User: A lone serine among leucines marks this largely helical site on a thiamine pyrophosphate enzyme TPP-binding domain-containing protein from Acidobacteriota.

Target: MTRAESIALALSLLGEGDIVVAADGAISREAYRALDRARTFYMLGSMGQVASIALGLAMTRPERIVALDGDGNLLMGFGGLAMVGGLKPANLYHLVLDNGCYATTGGQPALSRMVDLAAAATGAGYKWARRCLSGGDARAAIESWLAARGPALLDLEVTGEDPEPAPRVPMTPEEMATRARAALAVR

Starting nanobody: QVQLQESGGGLVQPGGSLRLSCAASGFTDDVVRMSWVRQAPGEGREWVSRIYWSGSNKYYADSVKGRFTIARDNVKNTLYLLMDSLKSDDTAVYYCARRVLDLEVIKIENYWGQGTQVTVSS

In silico complex, binder last:
């Protein structure tokens, strides 16, 4: 599955009460295109903060918190794995859309395959952490991830790109903050 | 053109039972989940129950757990809500909803029926 397809599948399985935090850039644009929800929060201009924002929500709220993250963004904030694993929020579900696929290297292991994010998350204290390779069953992996007890991390290798890039999220960071306050005030 | 048609609503006494049906037509097989949602007069919409395409994952709001049962018939393409031990608080319009994942345009679509009235009163 592509990154956009994987995001859409994950979102399709969520309930209205679930809270989503989407990494800045293409992940936010693809999440918005697939399904904009009152409780989806886009990190517009806020690089590297997905795990820390999701952790803060998971520690203070009972809802399921779903973090849509990129492998590059996670590597920038790698200490976030230790924080999540140490604090063990049972309601935190971390999806890493791993675009570091180097399948074009002629069969040489890619650097993303040499850095096992699922093993690192397990070592950090995540209750559930798995990697799904690009040839694997992405649907089954996403379903298993959402069925696990958190904190749960799925490192999902994504393949290809959409023919059309997703358009920009049509809201400012200020509008997003206002929406977040309103959505989180509702019980 | 896709259609959802609810039926089986009506007036019932407290402690009574009703069986709601939702017939679906015009859909492809891209369904992810189906749901019942209700709206009491002057209230917002309240999620009641949902069933995922596998049929093994059924969920209920705390307010109806143990009293309501969601089921589906794949042959008839029909969703059911079996409501037992009805209370006055269950008085609402009940809507059927269907969620579809369209991978051609990479969008999630939510379709709604017109609703059926359930009234619980002595």
């Amino acid at each position: 599955m592509t990154r956009a397809e994987s995001i859409a599948l994950a979102l399709s399985l969520l309930g209205e009460g679930d809270i989503v935090v989407a990494a800045d850039g293409a992940i936010s644009r693809e999440a918005y295109r697939a399904l904009d929800r009152a409780r989806t929060f886009y990190m517009l201009g806020s690089m590297g903060q997905v795990a820390s924002i999701a952790l803060g929500l998971a520690m203070t709220r009972p809802e399921r918190i779903v973090a849509l993250d990129g492998d590059g963004n996670l590597l920038m904030g790698f200490g976030g794995l230790a924080m999540v694993g140490g604090l063990k929020p049972a309601n935190l579900y971390h999806l890493v859309l791993d675009n570091g696929c180097y399948a074009t290297t002629g069969g040489q292991p890619a650097l993303s395959r040499m850095v096992d994010l699922a093993a690192a998350a397990t070592g950090a204290g995540y209750k559930w952490a798995r990697r799904c390779l690009s040839g694997g069953d992405a649907r089954a992996a996403i379903e298993s991830w959402l069925a696990a007890r958190g904190p749960a991390l799925l490192d999902l290798e994504v393949t290809g790109e959409d023919p059309e890039p997703a358009p920009r999220v049509p809201m400012t960071p200020e509008e997003m903050a206002t929406r977040a306050r309103a959505a989180l005030a509702v019980r | 053109q896709v259609q959802l048609q609810e039926s089986g609503g009506g007036l019932v006494q407290p402690g009574g039972s009703l069986r709601l049906s939702c017939a679906a037509s015009g859909f492809t097989d891209d369904v992810v989940r189906m749901s019942w949602v209700r709206q009491a007069p002057g209230e917002g919409r309240e999620w009641v129950s949902r069933i995922y395409w596998s049929g093994s994952n059924k969920y209920y709001a705390d307010s109806v757990k143990g009293r309501f049962t969601i089921a589906r018939d794949n042959v008839k393409n029909t969703l059911y809500l079996l409501m037992d031990s009805l209370k006055s608080d269950d008085t609402a319009v009940y809507y059927c909803a269907r969620r579809v994942l369209d991978l051609e345009v990479i969008k999630i679509e939510n379709y709604w029926g017109q609703g059926t009235q359930v009234t619980v009163s002595s």

How do they meet?

Reply: All structures and binding outcomes here are computed, not measured. Numbering runs sequentially along each chain, without an antibody scheme. That serine, target Ser12, touches binder Val32 in CDR1 and Arg99 in CDR3, while CDR3 leucines and isoleucines lie along the same helix. Each trial mutates the incumbent, the best binder so far.

User: What do Val32Trp, Arg33Lys, Arg99His and Ile106Val do?

Reply: The variant is predicted to bind far worse. Both binder arginines originally hydrogen-bond to the target backbone, and Arg33 pairs with target Glu16. Lysine and histidine may not reproduce those bonds, but no reliable structure emerges to separate the four effects.

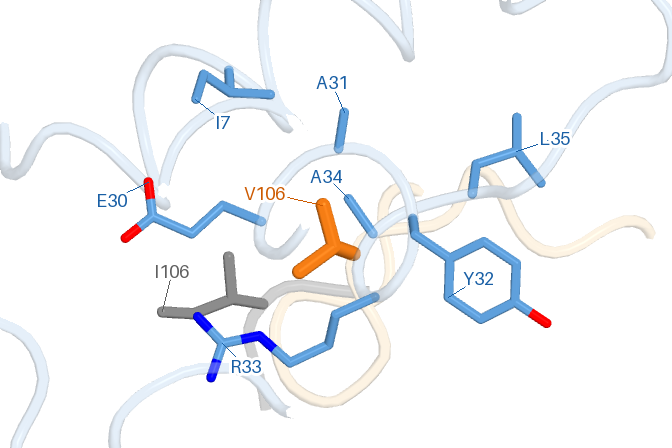
Ile106Val is overlaid on the earlier pose, old side chain gray and new orange, with target residues including Arg33 and Ala34 in blue. The close-ups each come from a single predicted structure, whose polar contacts are dashed; the text counts only contacts that most of the models share.

User: And Val32Tyr, Ser56Asp and Asn110Asp?

Reply: This combination is predicted to bind far worse, with its placement uncertain. Tyrosine might crowd target Ser12 where valine fits, though the two added negative charges could also matter.

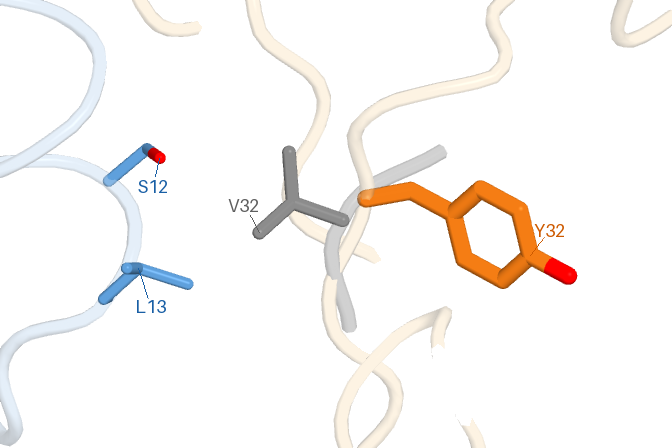
Val32Tyr appears beside target Ser12 and Leu13.

User: What about Arg99Tyr?

Reply: On its own, it yields a design predicted to bind far worse, without a dependable pose. Arginine donates hydrogen bonds to the backbone of target Ser12 and Leu14, an arrangement a rigid phenol probably cannot match.

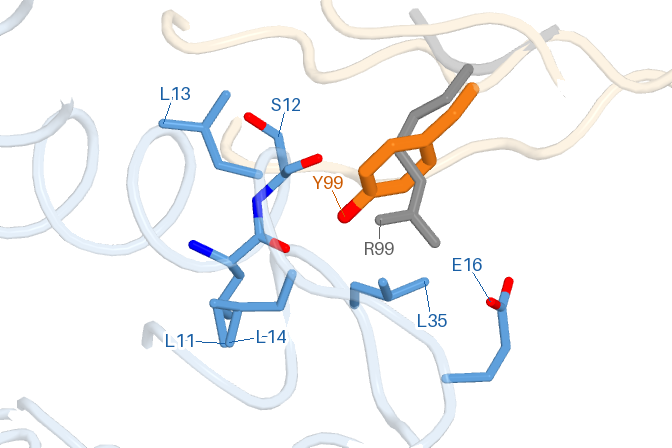
Arg99Tyr is overlaid on the earlier pose near target Ser12, Leu14 and Glu16.

User: How does Leu101Val fare?

Reply: It is predicted to bind far worse. This CDR3 leucine rests against target Ala8 and Leu9. Shorter valine may reach them poorly in this design, although its position is unresolved.

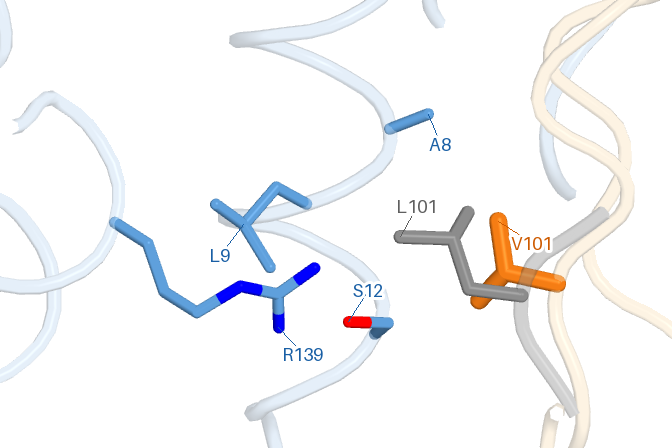
Leu101Val is superimposed on the earlier pose beside target Ala8 and Leu9.

User: What of Asp29Phe, Val32Thr and Ile108Val?

Reply: Predicted binding is far worse, and no settled complex emerges. Ile108 in CDR3 covers target Ala8, Leu11, Ser12 and Leu35. Trimming it might loosen that packing, but either CDR1 mutation could be responsible.

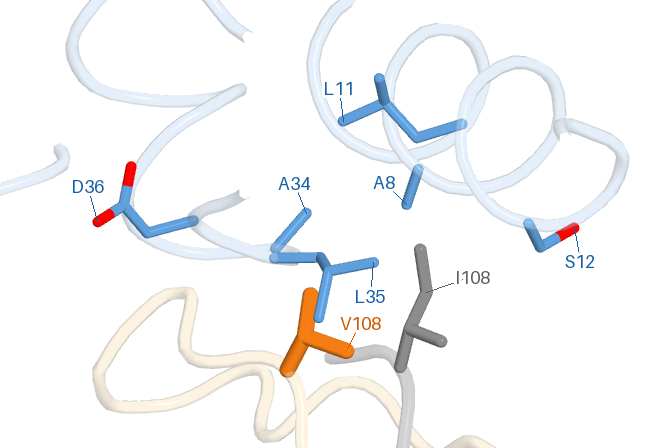
Ile108Val is laid onto the earlier pose among target Ala8, Leu11 and Leu35.

User: And Tyr52Leu?

Reply: This design is predicted to bind far better and becomes the incumbent. In CDR2, leucine gives up tyrosine's hydrogen bond to the target Leu13 backbone, keeps the packing there and also touches Glu143. Binder Val31, Asn57 and Tyr59 gain contacts with target Arg139, Ala147 and Arg64 respectively, while Arg99 and Ile108 in CDR3 lose some. The smaller side chain plausibly lets the binder settle against a second helix.

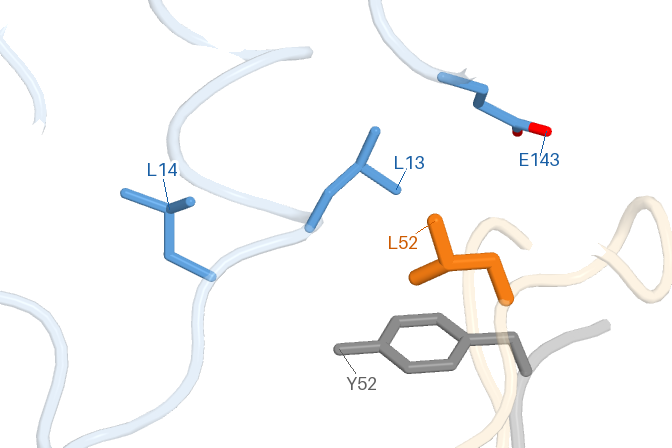
Tyr52Leu appears with target Leu13, Leu14 and Glu143.

User: What does Leu101Asp do?

Reply: The result is predicted to bind far worse and cannot be placed reliably. Burying a carboxylate against nonpolar target Ala8 and Leu9 would probably strip away its water without compensation.

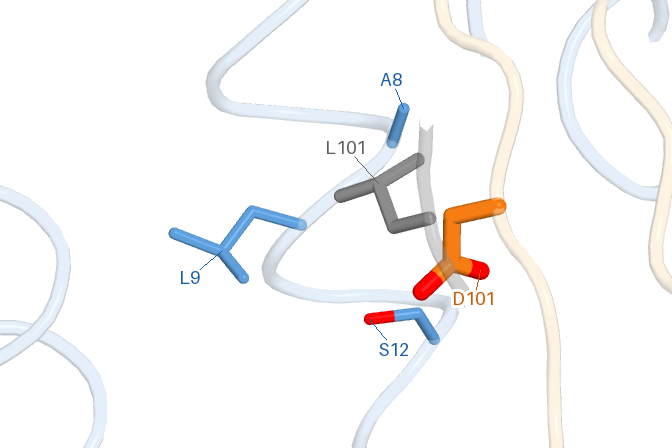
Leu101Asp is overlaid on the earlier pose near target Ala8, Leu9 and Ser12.

User: How about Arg33Pro, Asn57Val and Leu101Val?

Reply: Together they give a new incumbent, predicted to bind better. Pro33 trades a hydrogen bond to the target Leu14 backbone for packing against Ser12 and Leu13. Val57 touches target Glu143 as well as Ala147, and Val101 retains target Ala8 and Leu9. Nonpolar side chains seem to suit these helix surfaces, but no mutation earns individual credit. Leu101Val fares badly alone in the starting design, so its effect may depend on context.

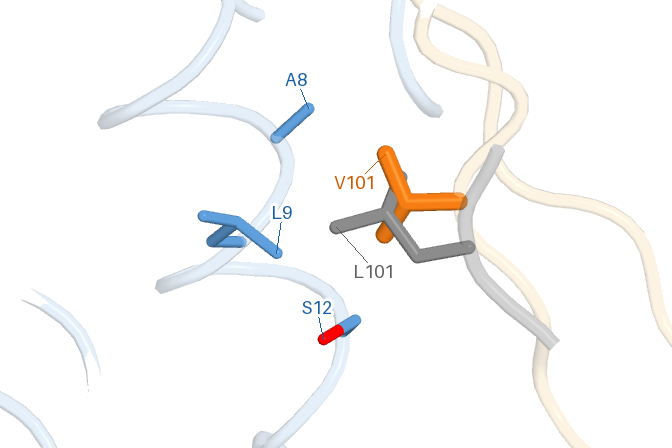
Leu101Val is shown with target Ala8, Leu9 and Ser12.

User: And Arg50Lys, Ser56Thr, Arg99Gln and Lys107Tyr?

Reply: That set is predicted to bind far worse. Gln99 loses the bond to the target Leu14 backbone and only grazes Ser12, while Tyr107 loses lysine's contact with target Arg33. In CDR2, Lys50 and Thr56 gain hydrogen bonds, which apparently do not make up the difference.

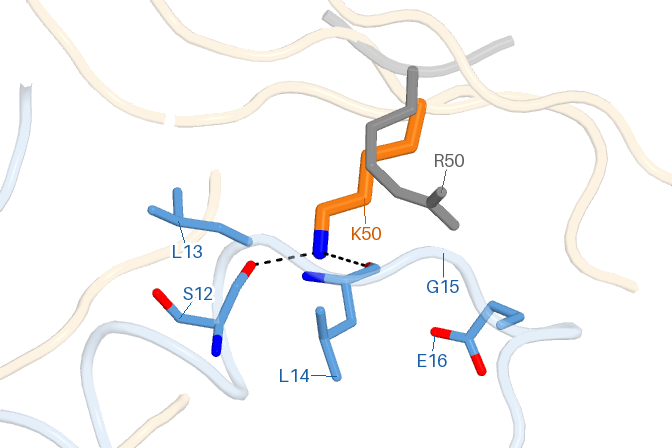
Arg50Lys appears beside target Ser12, Leu14 and Glu16.

User: What happens with Val57Leu, Tyr59His, Lys107Asp and Ile108Thr?

Reply: Binding is predicted to be far worse, with no trustworthy geometry. Threonine brings polarity to a largely nonpolar patch, and histidine may miss tyrosine's hydrogen bond to target Arg64, but neither effect is isolated.

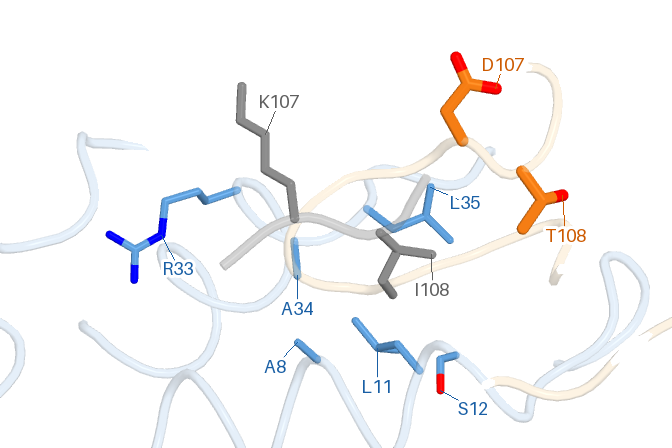
Ile108Thr and Lys107Asp are overlaid on the earlier pose near target Arg33, Ala34 and Leu35.

User: What about Pro33Arg, Ser54Asn and Arg99Phe?

Reply: This variant is predicted to bind far worse, and its pose is unclear. Phenylalanine cannot supply Arg99's side-chain hydrogen bonding, and asparagine may disturb the bonds from Ser54 in CDR2 to target Glu143.

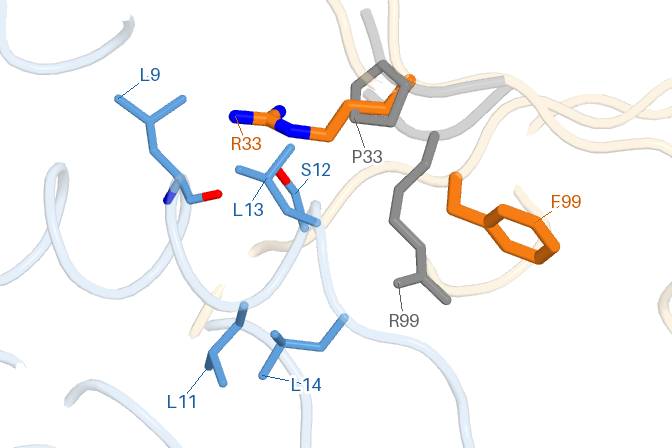
Arg99Phe and Pro33Arg are laid onto the earlier pose by target Ser12, Leu13 and Leu14.

User: And Pro33Ile, Leu52Tyr, Val57Asn and Val100Thr?

Reply: The four give a design predicted to bind far worse. Tyr52 regains its bond to the target Leu13 backbone, but binder Trp53 and Ser54 lose contacts with target Glu143, and binder Asn57 only brushes that helix. This fits the earlier preference for Leu52, though the other mutations may contribute.

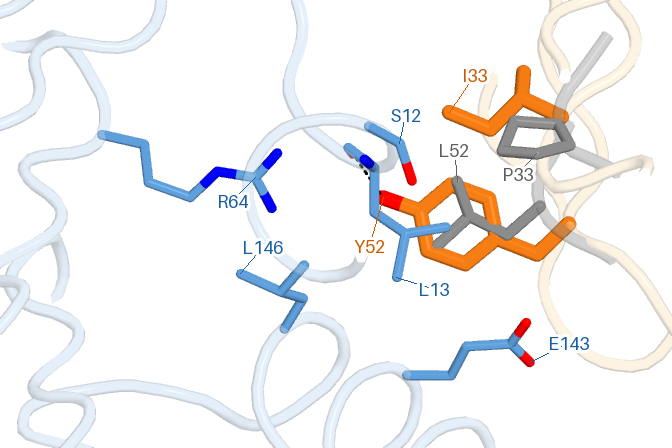
Leu52Tyr and Pro33Ile appear with target Ser12, Leu13 and Glu143.

User: How do Val32Glu, Trp53Ala, Ile108Val and Glu109Lys fare?

Reply: The variant is predicted to bind better, so all four carry forward. Ala53 sheds most of tryptophan's packing, and Val108 keeps its backbone bond to target Ala34 while losing Leu11. Binder Glu32 skims target Arg139, and binder Lys109 has no lasting contact. These local changes hardly explain the gain. It may arise elsewhere, as framework Trp47 meets target Glu16 and binder Arg50 bonds to the target Leu14 backbone.

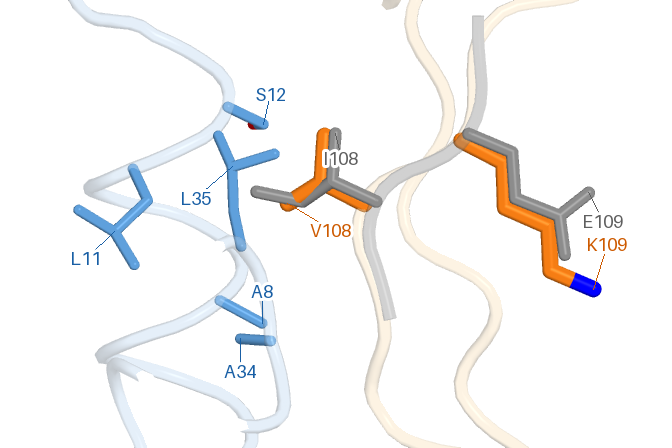
Ile108Val and Glu109Lys are shown with target Ala8, Ala34 and Leu35.

User: What of Val31Thr, Pro33Leu, Val57Asn and Val101Leu?

Reply: This design is predicted to bind far worse. Thr31 loses target Arg139, Leu33 makes only glancing contact, and those Trp47 and Arg50 interactions disappear. Leu101 recovers target Leu9 and binder Glu32 forms a salt bridge with target Arg139, seemingly without offsetting the losses.

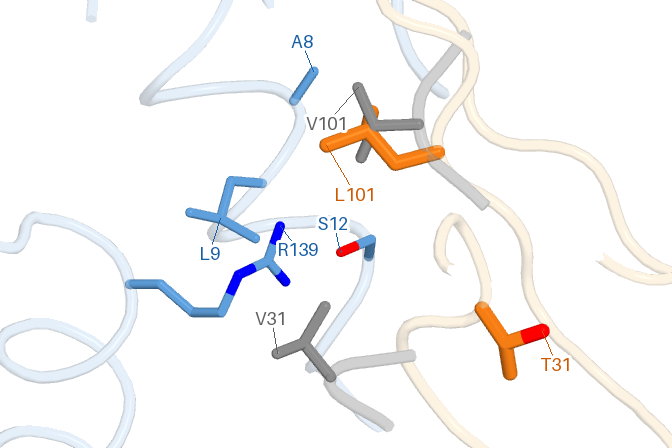
Val101Leu and Val31Thr appear with target Ala8, Leu9 and Arg139.

User: And Ser54Ile, Leu103Asn and Ile106Phe?

Reply: The trio is predicted to bind far worse, leaving no credible pose. Isoleucine removes the hydroxyl that bonds to target Glu143, asparagine changes the packing against target Glu5, and phenylalanine may crowd target Ala4 and Arg33. Any of these could matter.

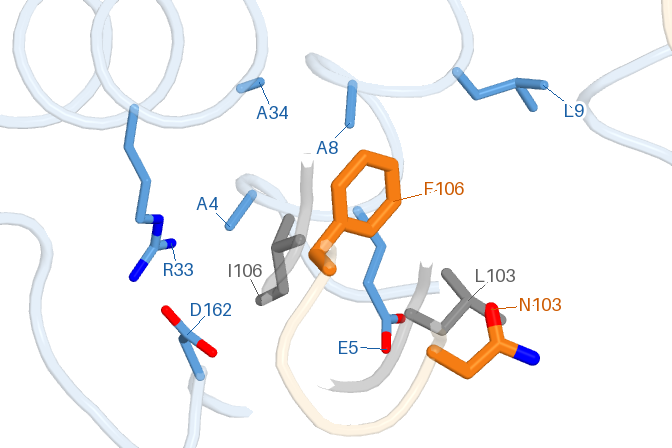
Ile106Phe and Leu103Asn are overlaid on the earlier pose near target Ala4, Glu5 and Arg33.

User: Which design is best overall?

Reply: The incumbent carrying Val32Glu, Arg33Pro, Tyr52Leu, Trp53Ala, Asn57Val, Leu101Val, Ile108Val and Glu109Lys. It is predicted to bind far better than the start, with a confidently modelled interface.

Final sequence: QVQLQESGGGLVQPGGSLRLSCAASGFTDDVEPMSWVRQAPGEGREWVSRILASGSVKYYADSVKGRFTIARDNVKNTLYLLMDSLKSDDTAVYYCARRVVDLEVIKVKNYWGQGTQVTVSS

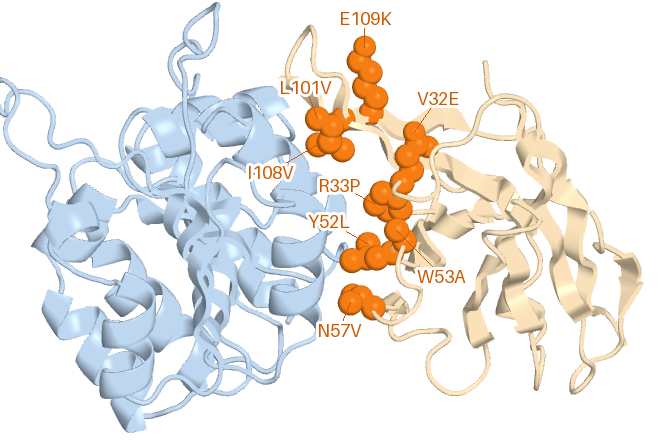
The whole complex shows the target in pale blue and the binder in pale orange, with side chains changed from the start as orange spheres.

User: What does this target want from a binder?

Reply: The predictions favor modestly sized nonpolar side chains against its helices. The clearest case is binder Leu52 against target Leu13 and Glu143. Binder Pro33, Val57 and Val108 cover target Leu13, Ala147 and Leu35 respectively, though their support comes from combined mutations. Aliphatic residues at binder positions 101, 103 and 106 line the first helix.

Around that packing, the predictions favor keeping polar anchors: binder Arg99 and Arg50 for the target's backbone at Ser12 and Leu14 and its charged Glu16, binder Ser54 for target Glu143, binder Tyr59 for target Arg64, and the binder Val31 backbone for target Arg139.

They disfavor tyrosine at binder position 52, aspartate at 101 and replacing Arg99, since every variant lacking it is predicted to bind far worse. Valine at 101 appears acceptable only alongside other changes.